User: The target is 5-formyltetrahydrofolate cyclo-ligase from Corynebacterium.

Target sequence: MVMQPDSANPAAQKSQQRADFSARRKAMSPADRDTANRAILAYVEQLLHSTQAQRVAAYVPGALEPGGPELVEFLHQRCAELWLPCCLPKGVLQWGQYASPATLRPGRYNIPEPPAPYYPSSILEELDLIFVPALAASAKGIRLGKGAGFYDRALEGITTATALLLFQHEYPQDIATEAHDAGCDWTITPDKLWPNECRIFLP

Starting nanobody, numbered sequentially: QVQLVESGGGLVQPGRSLRLSCAASGYDVEFLRTAWYRQAPGKQRELVASIFVNDNTKYADSVKGRFTISRDNGKNTVYLQMNSLKPEDTAVYYCNVQKPRYWGQGTQVTVSS

Advisor: All structures and binding effects here come from computation rather than measurement.

User: Is binding preserved, improved or reduced following S50M in the nanobody's CDR2?

Advisor: Greatly improved, by prediction. The starting design has no reliable docked position, and this mutant gains one. Met50 makes no consistent contact with the target, so the benefit may be indirect, perhaps through support of the binding loops. The mutant becomes the parent.

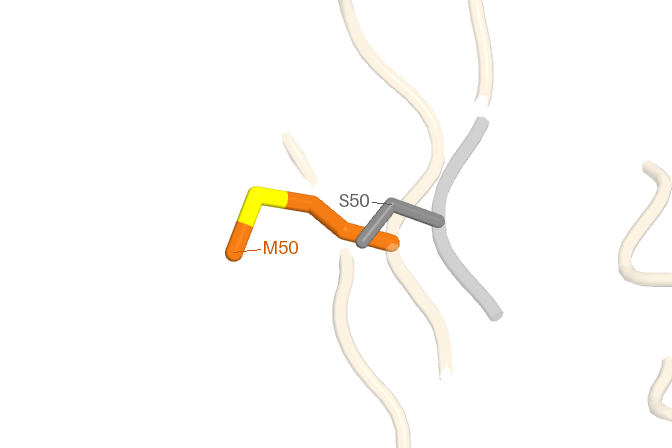
S50M, with no target residue near enough to draw; close-ups show the old side chain in gray, the new in orange and target residues in blue. Throughout, dashed lines are the polar contacts of just the one model drawn; the description keeps to bonds found in a majority of the models.

User: Is L32V, in CDR1, an upgrade over the parent?

Advisor: No, it's a large predicted downgrade. Valine still touches the target's Thr51, as leucine does. However, the nanobody's Tyr27 leaves Thr51, its Phe31 loses a backbone hydrogen bond to the target's Trp186, and its Arg33 leaves the target's Ile200. Leucine's longer side chain probably keeps the loop in position.

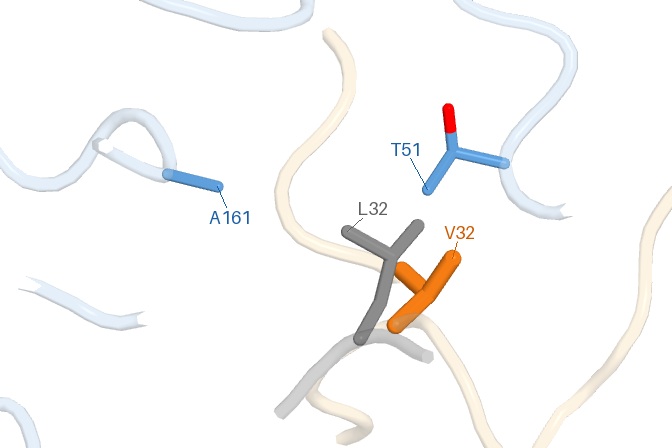
L32V with the target's Thr51 and Ala161.

User: Should I prioritize Q98E, in CDR3, when choosing which binders to make?

Advisor: No, predicted binding falls sharply. Gln98 rests against the target's Ala161 and hydrogen-bonds to its Asp185, whereas the mutant has no convincing bound arrangement. Glutamate replaces an amide that can donate hydrogen bonds with a negative charge, which Asp185 would likely repel.

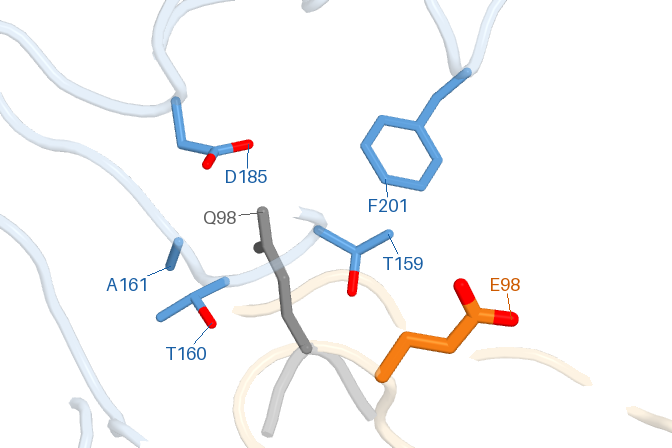
Q98E with the target's Thr159, Thr160, Ala161 and Asp185.

User: What is the binding consequence of V53I, in CDR2?

Advisor: Decline, and a steep one in the prediction. Val53 nestles against the target's Trp186 and Pro195, but with isoleucine the nanobody no longer docks reliably. Both side chains are hydrophobic and branched, which suggests a snug site with no room for another carbon.

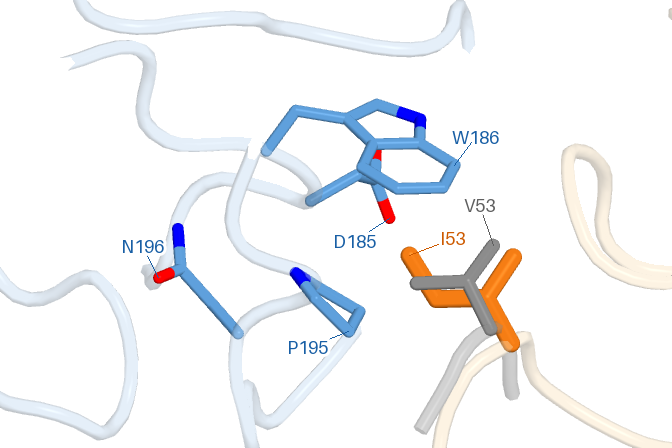
V53I with the target's Asp185, Trp186 and Pro195.

User: Where does G26T, in CDR1, land relative to the parent?

Advisor: Below it in predicted binding. Glycine and threonine both only graze the target's Gln52, and the nanobody's Asp28 even gains a hydrogen bond to the target's Ser50. The contacts don't explain the drop, though the loop may need glycine's backbone freedom.

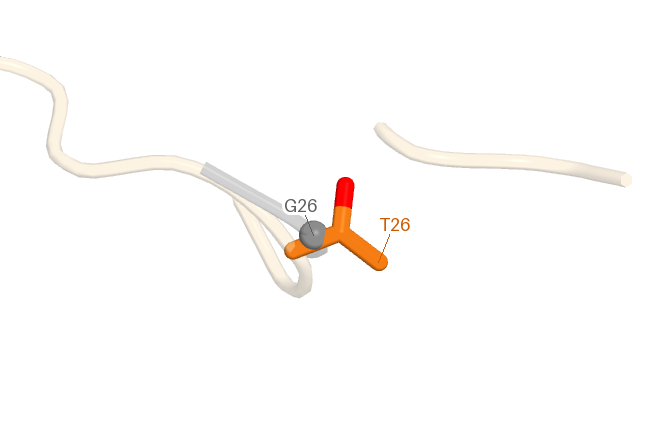
G26T, with no target residue close enough to show.

User: Is K58E, in CDR2, expected to enhance or reduce affinity?

Advisor: It's expected to enhance it. Lys58 merely brushes the target's Ile200 and Leu202, while Glu58 forms a salt bridge with the target's Arg199 and lies against Leu202. Placing a negative charge by that arginine apparently outweighs the lost contact between the nanobody's Arg33 and Ile200. The parent now carries S50M and K58E.

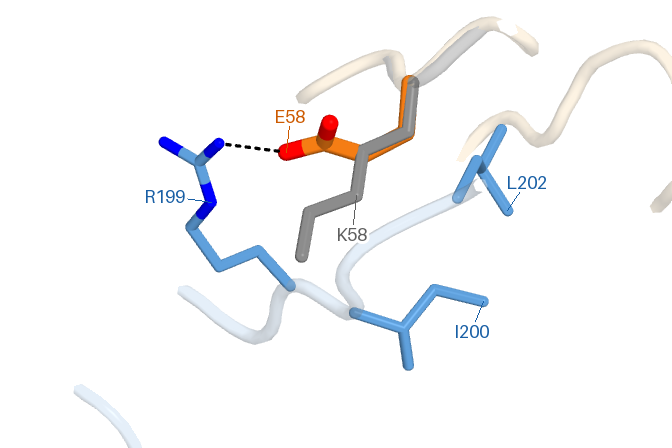
K58E with the target's Arg199, Ile200 and Leu202.

User: Does D28V, in CDR1, preserve, improve or reduce binding?

Advisor: It reduces predicted binding. Both aspartate and valine sit against the target's Ser50 and share a backbone-to-backbone hydrogen bond with it, so the contacts leave this unexplained. A polar side chain may simply suit this spot better.

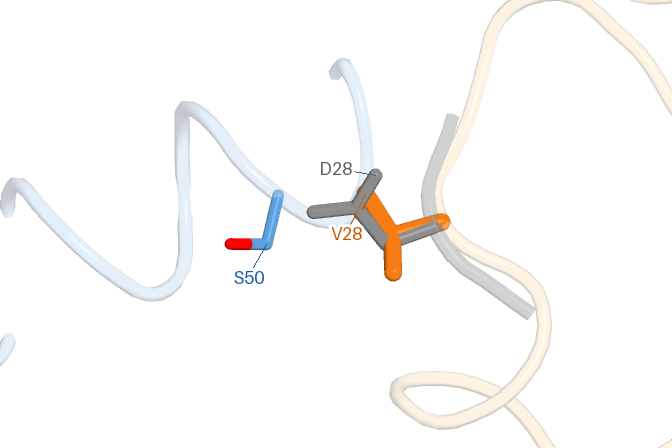
D28V with the target's Ser50.

User: Is R101L, in CDR3, an upgrade?

Advisor: No, it's predicted to be a major downgrade. Arg101 makes only glancing contact with the target's Glu126, yet the leucine mutant finds no dependable placement. The target's Glu125, Glu126 and Asp128 make this stretch acidic, so the positive charge probably matters more than that light touch implies.

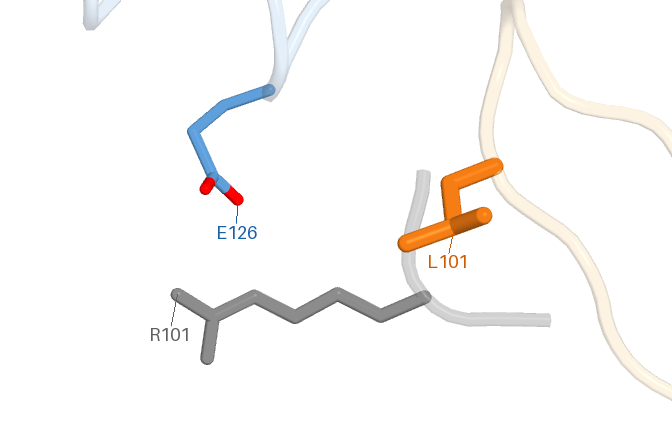
R101L, with the mutant overlaid on the parent's pose, beside the target's Glu126.

User: Should I prioritize N54A, in CDR2?

Advisor: Yes, predicted binding rises. Asn54 contacts the target's Pro195 and Asn196, while Ala54 keeps Pro195 and meets Glu197 instead. The nanobody's Asn56 now touches Glu197 and hydrogen-bonds to the backbone of the target's Cys198, and its Arg101 bonds to the Glu126 backbone. Its Gln98 gives up the target's Thr159, Ala161 and Asp185. A small, neutral side chain seems to let CDR2 settle more comfortably. N54A joins S50M and K58E in the parent.

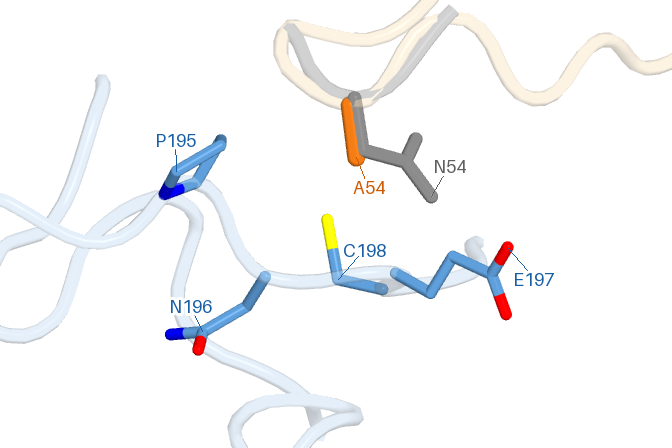
N54A with the target's Pro195, Asn196, Glu197 and Cys198.

User: How would you sum up the effect of L32S, in CDR1?

Advisor: A large predicted decline. Serine fails to hold leucine's contact with the target's Thr51, and the nanobody shifts. Its Tyr27 leaves the target's Thr51 and Gln52, and its Asp28 loses the backbone bond to the target's Ser50. As with valine, a shorter side chain appears to leave CDR1 poorly supported.

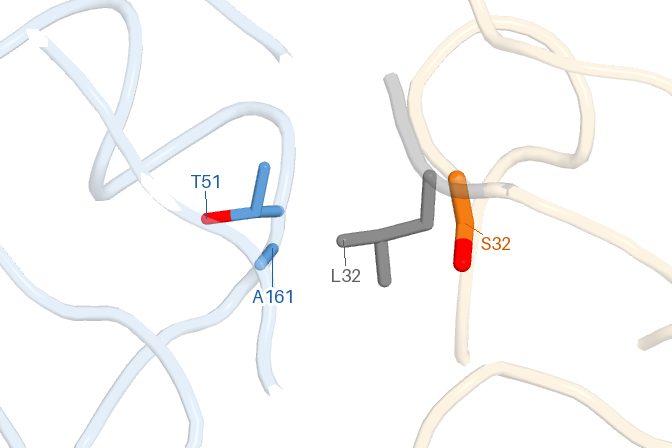
L32S with the target's Thr51 and Ala161.

User: Where does Y27N, also in CDR1, land against the parent?

Advisor: Far below it, by prediction. Tyr27 lies against the target's Thr51 and Gln52, and with asparagine no trustworthy complex emerges. A short amide probably cannot replace the broad surface of the aromatic ring.

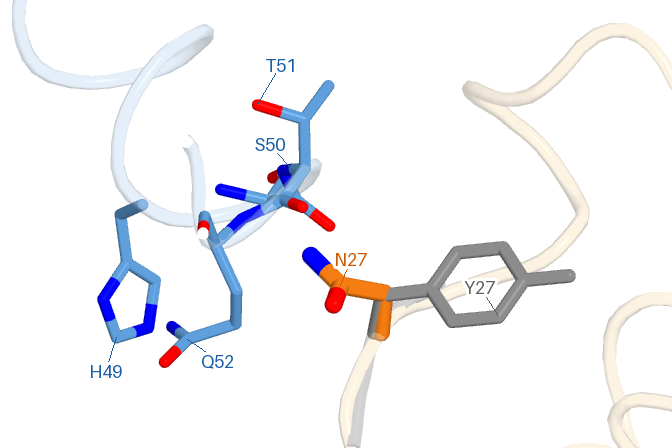
Y27N, with the mutant overlaid on the parent's pose, near the target's Ser50, Thr51 and Gln52.

User: Is N56Y, in CDR2, expected to be affinity-enhancing or affinity-reducing?

Advisor: It's expected to be strongly reducing. Asn56 touches the target's Glu197 and bonds to its Cys198 backbone. Tyrosine gives up that bond, instead hydrogen-bonding to Glu197 and leaning on it and the target's Arg199. In CDR3, Gln98 regains its earlier partners, but Pro100 leaves the target's Glu125 and Arg101 loses its bonds to the target backbone at Glu126 and Leu127. The bulky ring may disturb the fit across the interface.

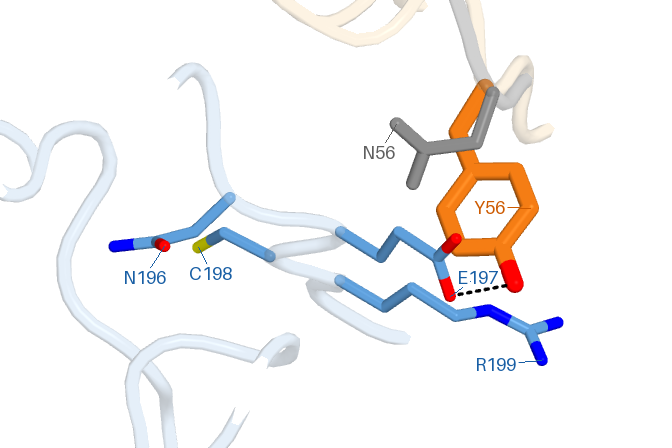
N56Y with the target's Glu197, Cys198 and Arg199.

User: Is binding preserved, improved or reduced with V53P, in CDR2?

Advisor: Reduced, in the prediction. Val53 touches the target's Asp185, Trp186 and Pro195, and proline keeps only Trp186. The nanobody's Glu58 gains contacts with the target's Arg199 and Ile200, but its Arg33 and Arg101 lose hydrogen bonds to the target backbone. Together with the isoleucine result, this suggests the site needs valine's particular shape.

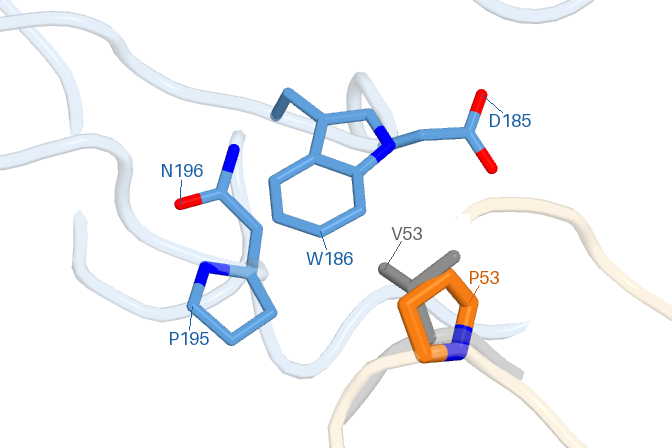
V53P with the target's Asp185, Trp186 and Pro195.

User: Is A54D, in CDR2, an upgrade over the parent?

Advisor: No, it's a severe predicted downgrade. Ala54 sits against the target's Pro195 and Glu197. Aspartate trades Pro195 for Asn196 and brings a negative charge close to Glu197, likely causing repulsion. The nanobody's Asn56 moves from Glu197 to the target's Arg199, while its Tyr27 and Met50 lose contact with the target's Gln52 and Ile200, respectively.

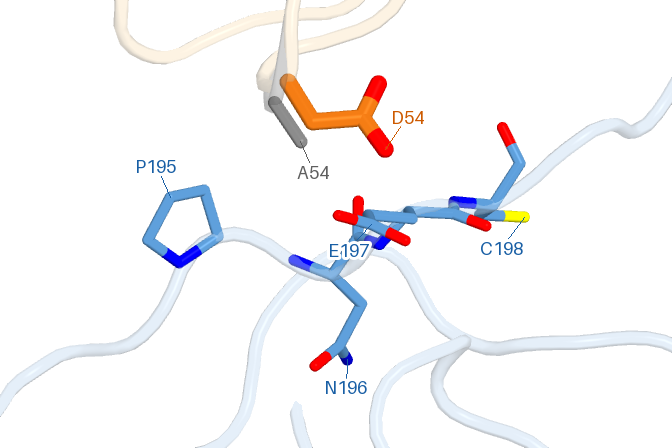
A54D with the target's Pro195, Asn196 and Glu197.

User: Should I prioritize K99R, in CDR3?

Advisor: There's no particular reason to, as predicted binding is about unchanged. Lys99 bonds through its backbone to the target's Thr159. Arginine instead forms a salt bridge with the target's Asp128 and a hydrogen bond to its Thr51 backbone. The nanobody's Gln98 and Glu58 also gain contacts, but its Arg101 loses the bond to the target's Leu127. The gains and losses seem to cancel, and the parent keeps lysine.

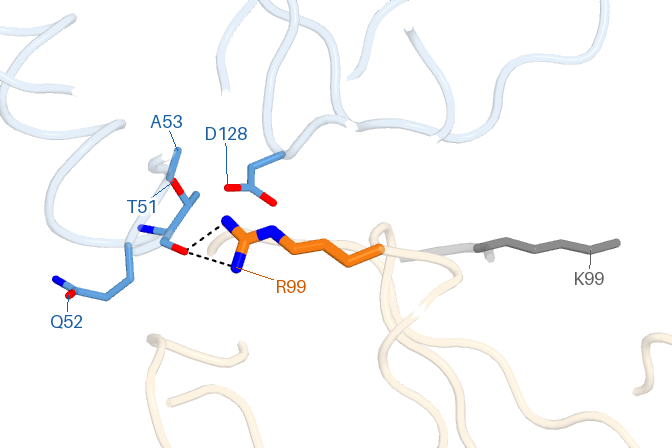
K99R, with the parent overlaid on the mutant's pose, near the target's Thr51, Gln52 and Asp128.

User: Which design comes out best overall?

Advisor: The one carrying S50M, N54A and K58E, which has a confidently modelled interface and far better predicted binding than the start.

Its sequence: QVQLVESGGGLVQPGRSLRLSCAASGYDVEFLRTAWYRQAPGKQRELVAMIFVADNTEYADSVKGRFTISRDNGKNTVYLQMNSLKPEDTAVYYCNVQKPRYWGQGTQVTVSS

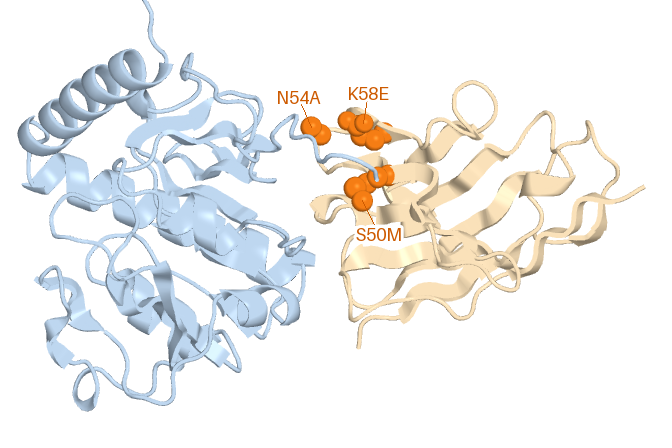
The whole final complex, with the target in pale blue, the nanobody in pale orange and the side chains changed from the start as orange spheres.

User: What does this target want from a binder?

Advisor: In CDR1, the predictions favor aromatic Tyr27 and full-length Leu32 against the target's Thr51, with Gly26 and Asp28 retained. The nanobody's Phe31 covers the target's Trp186 and Leu193, and its Arg33 pairs with the target's Asp185, though neither position is varied here.

In CDR2, they favor hydrophobic Met50, which ends up beside the target's Ile200, as does the nanobody's Phe52. Position 53 needs valine against the target's Trp186 and Pro195, and position 54 a small, neutral residue. Compact Asn56 bonds to the target backbone, and acidic Glu58 meets the target's Arg199.

In CDR3, they favor neutral Gln98, either lysine or arginine at 99, and positive Arg101, which finally bridges to the target's Asp128.

They argue against acids at 54 or 98, extra bulk at 53 or 56, proline at 53, shorter side chains at 27 or 32, and removing the charge at 101.